Our target is an MmcQ/YjbR family DNA-binding protein from Actinomycetes: MTAPGIAAYCLGLNGTSEDTPFPRSPGLTVFKVGGRIFAFCALGELPLKISLKCDPDDALRLREAHPAVVPGWHLNKRHWNTVTVGELPARMVRELIEDSYDLVVAGLPKAERLRLDRA

We start from this nanobody: EVQLVESGGGVVQPGGSLRLSCAASGFTFSSFQMYWYRQAAGIERELIASISKGGYTDYVDSVKGRFTISRDNSENTMYLQMNSLRAEDTGLYYCARRHLGVPSRGLGRFYWGQGTLVTVSS

All the structures and effects we discuss come from computation, not experiment. Numbering runs sequentially along each chain, without an antibody scheme.

Let's see how the nanobody sits. In CDR1, Gln33 and Tyr35 hydrogen-bond to target Glu98, while CDR2 lies against target Tyr9, Gly12 and Arg94. In CDR3, arginines pair with acidic target residues, and Leu100 rests on target Leu116 and Asp117. This is our first reference, the best design so far, from which each mutant is made and against which it is judged.

## H99N

Modeling suggests that, upon H99N, the binder gains affinity. Histidine grazes target Asp102 and Asp117, asparagine only Asp117. The benefit may be indirect, since binder Arg98, Gly101 and Tyr111 all gain contacts. This mutant becomes the reference.

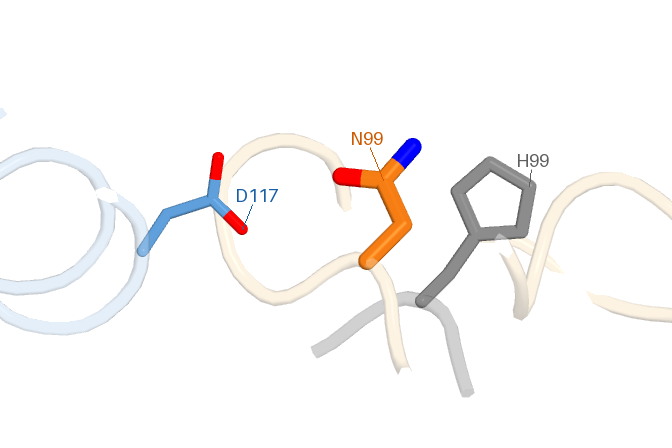
H99N beside target Asp117, with the old side chain gray, the new one orange and the target blue. Dashes in these pictures mark polar contacts in a single prediction; some don't hold up in repeat predictions, and the text doesn't count them.

## Q33M

With Q33M applied, predicted binding is maintained. Methionine settles against target Tyr9, Gly12 and Leu13, which glutamine only brushes, yet the closer fit brings no clear benefit. We keep glutamine.

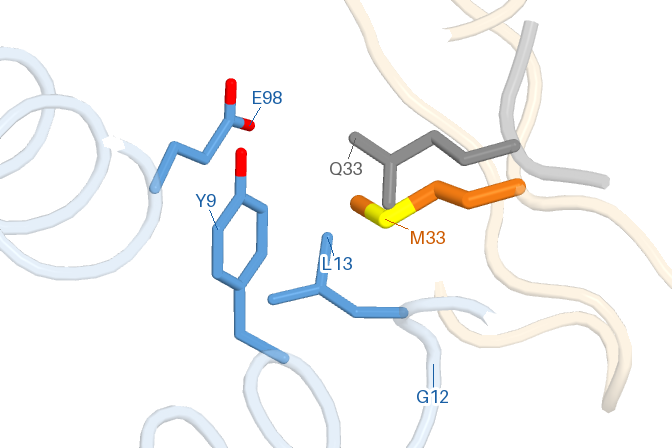
Q33M with target Tyr9, Gly12, Leu13 and Glu98.

## D58S

If the binder takes on D58S, we expect severely impaired engagement. Binder Asp58 forms a salt bridge with target Arg94, and serine may be too short to offer a substitute contact. The mutant cannot be placed reliably, and we drop it.

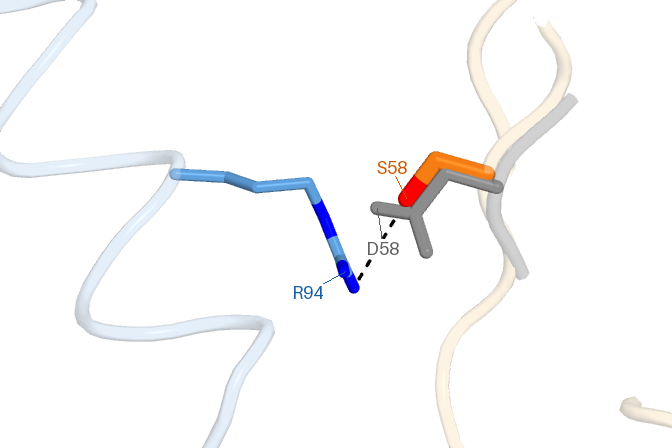
D58S beside target Arg94.

## R98N and N99R

Upon R98N and N99R, the binder loses modeled affinity. Binder Arg98 bridges to target Glu98 and Asp102, whereas Asn99 hardly reaches the target. Perhaps the charge cannot simply move one place along, but the mutant's structure is uncertain. The reference stands.

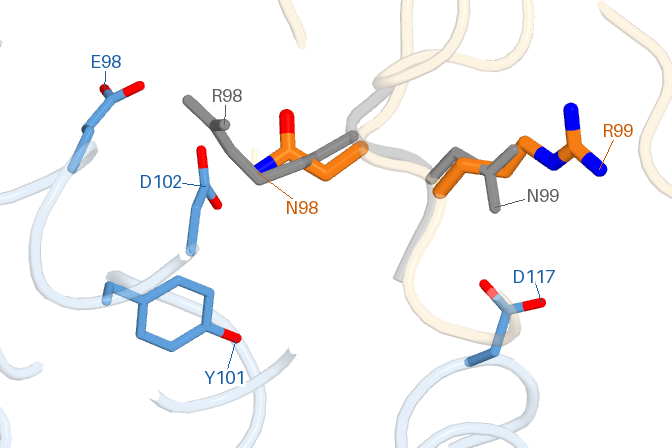
R98N and N99R with target Glu98, Tyr101, Asp102 and Asp117.

## L100A and R105S

With L100A and R105S applied, predicted binding is greatly reduced. Binder Leu100 nestles among target Asn14, Tyr101, Leu116 and Asp117, while binder Arg105 only skims the surface. Lost leucine packing is a plausible cause, though we have neither separate edits nor a dependable structure. We keep neither.

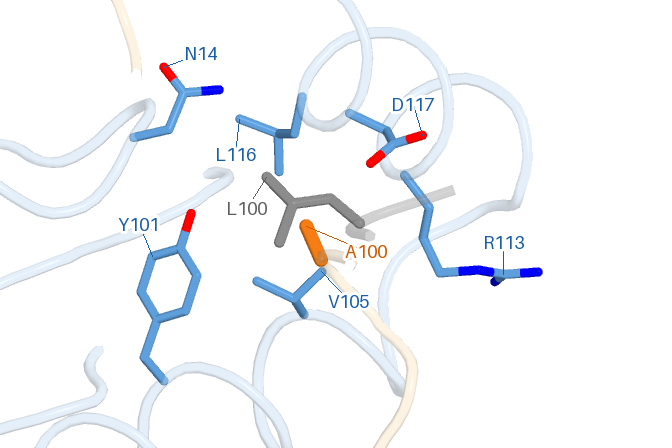
L100A among target Asn14, Tyr101, Leu116 and Asp117.

## G101L

If the binder takes on G101L, its engagement is predicted to improve. Glycine offers only a backbone hydrogen bond to target Asp117. Leucine keeps it, adds another to target Arg113, and lies against both residues plus Lys110 and Leu114, apparently covering unused helix surface. We carry it forward.

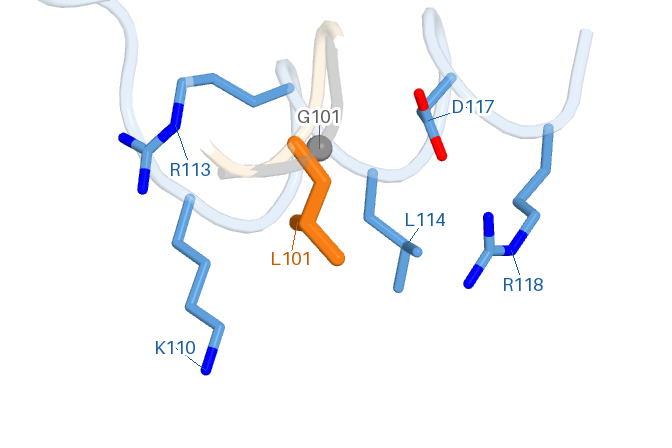
G101L with target Lys110, Arg113, Leu114 and Asp117.

## R109F

Modeling suggests that R109F costs the binder affinity. Arginine pairs with target Asp99 and Asp102, but phenylalanine finds no lasting partner, probably because a nonpolar ring suits this acidic patch poorly. Arginine stays.

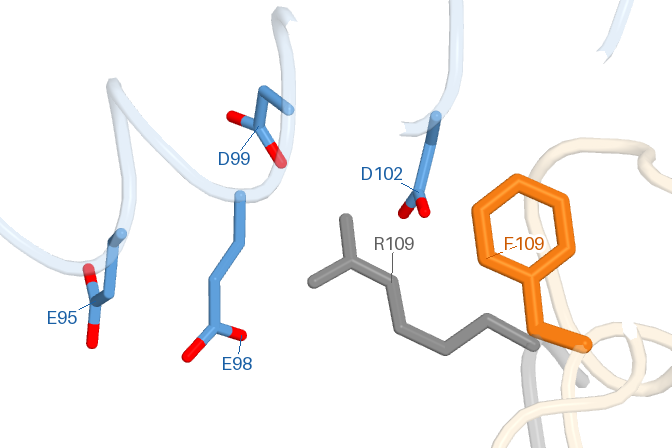
R109F near target Glu95, Glu98, Asp99 and Asp102.

## R98Y

With R98Y applied, computed binding is reduced. Tyrosine still touches target Tyr101 and hydrogen-bonds to Glu98, but the salt bridges to target Glu98 and Asp102 disappear. Binder Gln33 and Tyr35 also lose their bonds to that glutamate. Charge seems to matter, and we retain arginine.

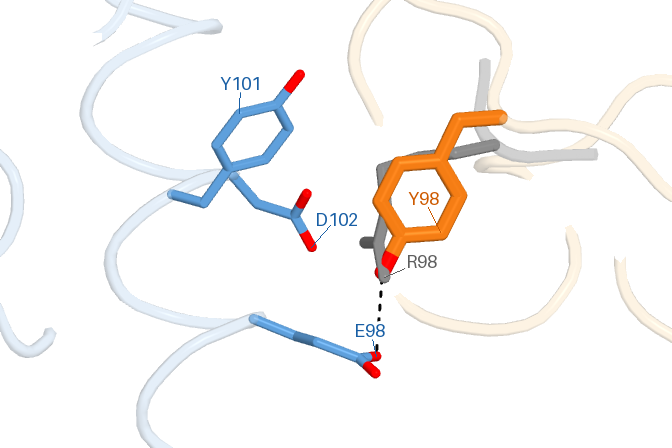
R98Y with target Glu98, Tyr101 and Asp102.

## N99F and L101V

If the binder takes on N99F and L101V, we expect much weaker engagement. A bulky ring replaces the lightly engaged asparagine, and shorter valine may miss leucine's contacts around target Leu114. Without a trustworthy structure, we cannot assign blame. Both edits go.

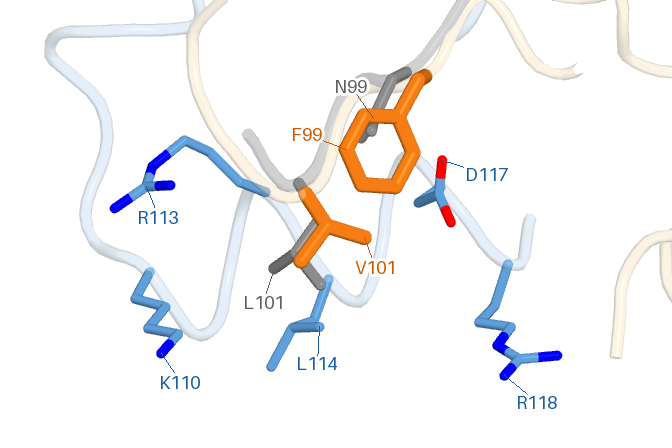
N99F and L101V with target Lys110, Arg113, Leu114 and Asp117.

## Q33R and G54R

Upon Q33R and G54R, modeled affinity falls. Binder Gln33 now hydrogen-bonds to target Tyr9 and Glu98; its replacement reaches Tyr9 and Gly12 instead. Binder position 54 makes no stable contact either way, while neighboring Lys53 and Tyr56 lose contacts, suggesting a disturbed CDR2. The reference stands.

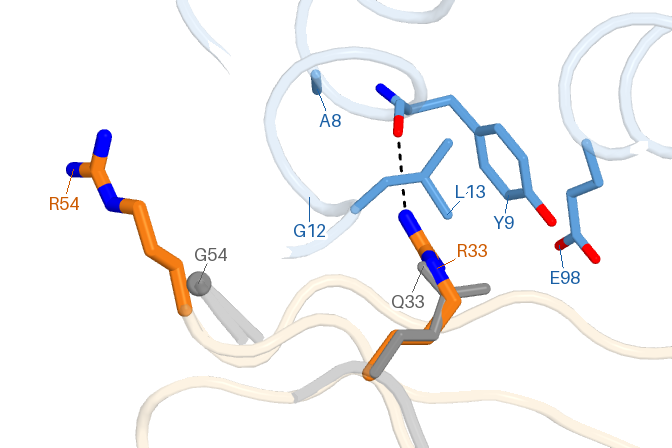
Q33R and G54R with target Tyr9, Gly12, Leu13 and Glu98.

## Q33M and Y56E

With Q33M and Y56E applied, predicted binding is enhanced. Methionine trades hydrogen bonds for nonpolar contact with target Tyr9, Gly12 and Leu13. Glutamate merely brushes target Ala8, where tyrosine engaged Ala8, Tyr9 and Arg94. Q33M alone was neutral on an earlier reference, so the contacts don't readily explain this gain. We adopt both.

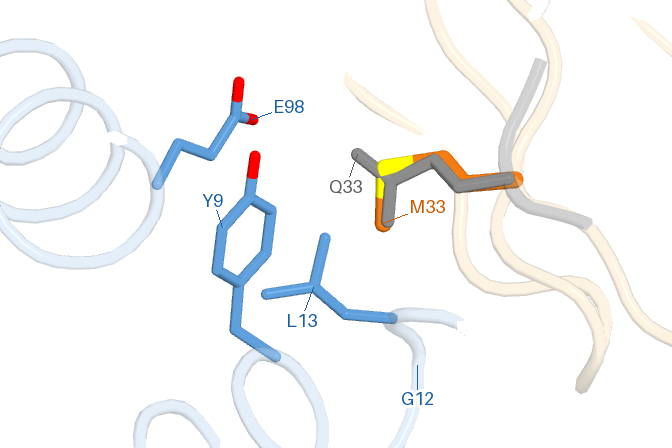
Q33M beside target Tyr9, Gly12, Leu13 and Glu98.

## Y59R

If the binder takes on Y59R, its engagement is expected to be preserved. Tyrosine has no persistent contact, and arginine adds only a backbone hydrogen bond to target Arg91. We leave the edit behind.

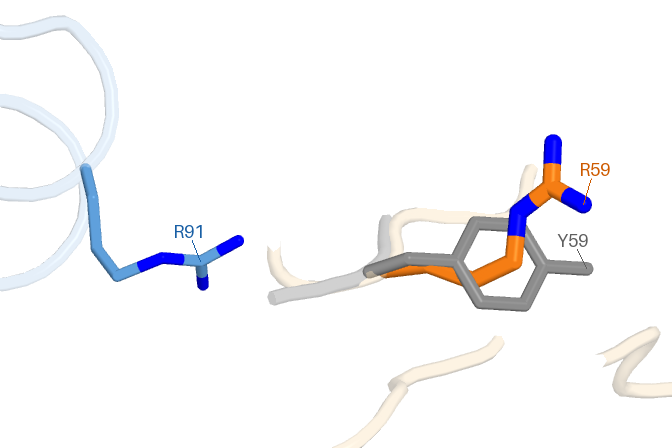
Y59R beside target Arg91.

## M33E and N99H

Modeling suggests a large loss of affinity upon M33E and N99H. Methionine's packing gives way to a negative charge near target Glu98, which probably repels it. Histidine still grazes target Asp117 but reverses an earlier gain, so both edits may contribute. We discard them.

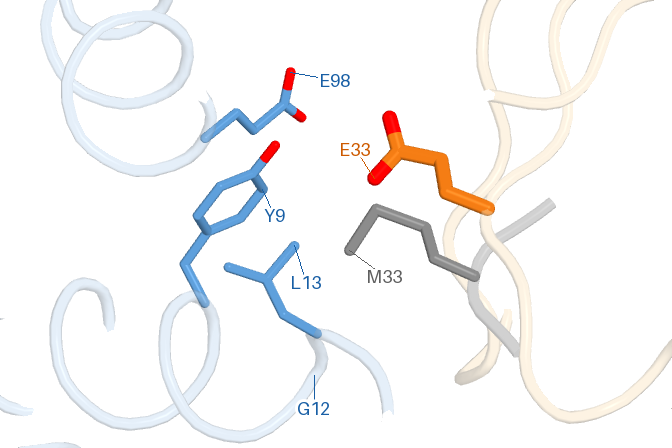
M33E with target Tyr9, Gly12, Leu13 and Glu98.

## L101G

With L101G applied, computed binding drops sharply. Leucine lies against target Arg113, Leu114 and Asp117, whereas glycine scarcely reaches Arg113. This supports our reading that the helix rewards a sizeable side chain. Leucine stays.

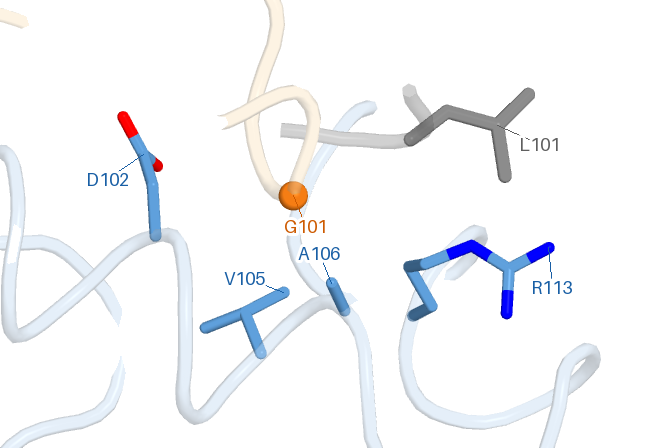
L101G, with the old binder laid onto the new pose, near target Asp102, Val105, Ala106 and Arg113.

## M33K and L101Q

If the binder takes on M33K and L101Q, predicted engagement is preserved. Lysine exchanges methionine's packing for a hydrogen bond to target Tyr9 and a salt bridge to Glu98. Glutamine, like leucine, covers target Leu114 and Asp117. Polar alternatives seem workable together, but the reference is unchanged.

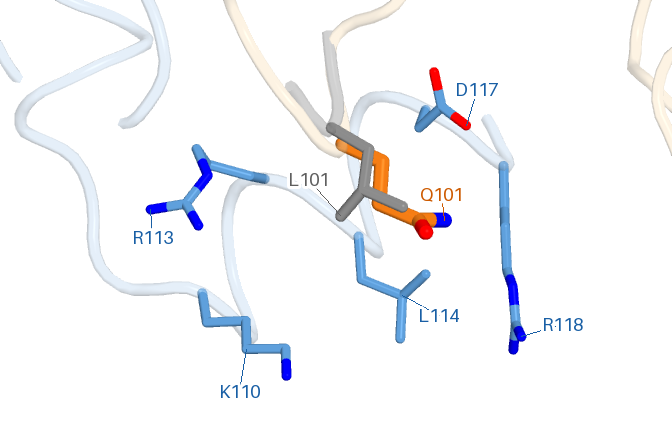
L101Q with target Lys110, Arg113, Leu114 and Asp117.

## Y111F

Upon Y111F, the binder retains its modeled affinity. Removing the hydroxyl removes a hydrogen bond to target Asp117 and loosens the contact, so that bond appears dispensable. With nothing gained, we keep tyrosine.

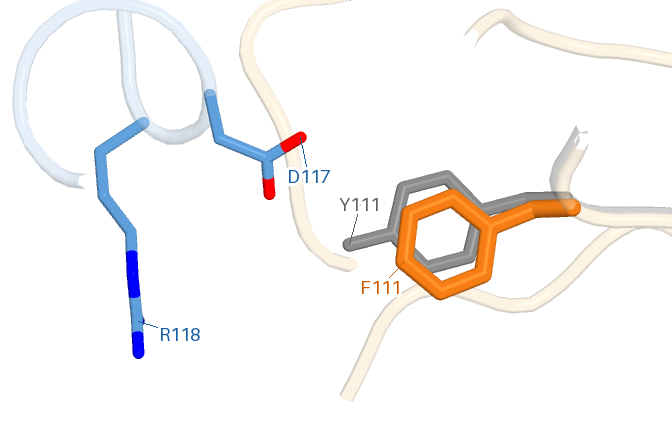
Y111F beside target Asp117 and Arg118.

## R109Y

With R109Y applied, predicted binding is reduced. Tyrosine hydrogen-bonds to target Asp102 but gives up the salt bridges to Asp99 and Asp102, and binder Arg98 loses target Glu98. New bridges from binder Arg105 apparently don't compensate. We set it aside.

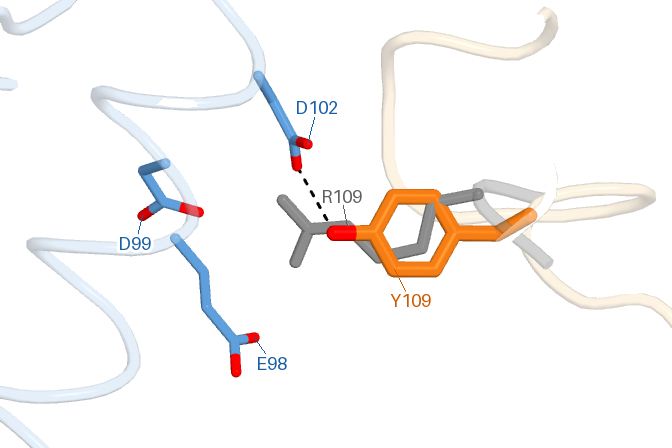
R109Y with target Glu98, Asp99 and Asp102.

## D58W and R109K

If the binder takes on D58W and R109K, we expect enhanced engagement. Tryptophan gives up the salt bridge to target Arg94 but lies against both Arg94 and Tyr9, so packing may stand in for charge. Lysine keeps the bridge to target Asp102 and loses Asp99. We cannot divide the credit, and we carry both forward.

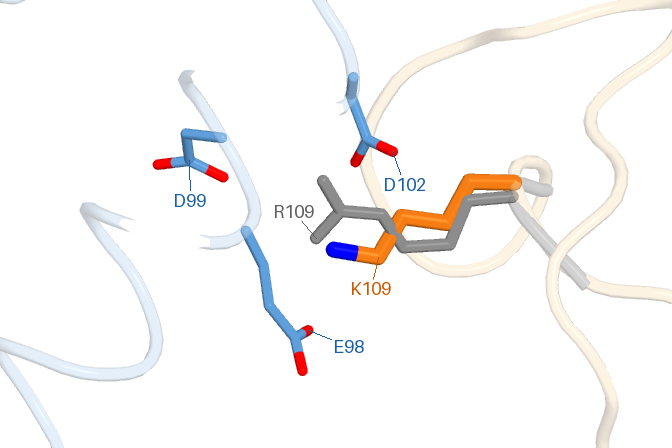
R109K with target Glu98, Asp99 and Asp102.

## What this target wants

That mutant is our best overall. It carries Q33M, Y56E, D58W, H99N, G101L and R109K, and is predicted to bind far better than the start, with a confidently modeled interface.

Here is its sequence: EVQLVESGGGVVQPGGSLRLSCAASGFTFSSFMMYWYRQAAGIERELIASISKGGETWYVDSVKGRFTISRDNSENTMYLQMNSLRAEDTGLYYCARRNLLVPSRGLGKFYWGQGTLVTVSS

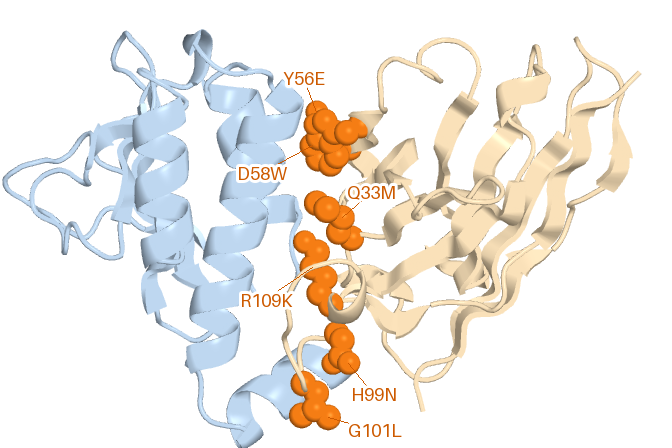
The final complex, with the target pale blue, the binder pale orange and the changed side chains as orange spheres.

So what do the predictions favor? First, positive charge at binder positions 98 and 109, facing the target's acidic helix around Asp102: arginine at 98, and arginine or lysine at 109. Second, substantial side chains at binder positions 100 and 101, near target Leu114 through Asp117. Leucine serves at both, with asparagine preferred to histidine next door at 99. Third, packing around target Tyr9 from binder Met33 and Trp58, though each arrived with a partner edit, Y56E and R109K respectively.

The predictions argue against aromatic rings at binder positions 98 and 109, serine at 58 and glycine at 101. More tentatively, because the edits came in pairs, they also discourage shortening Leu100 or putting an acid at 33, next to target Glu98.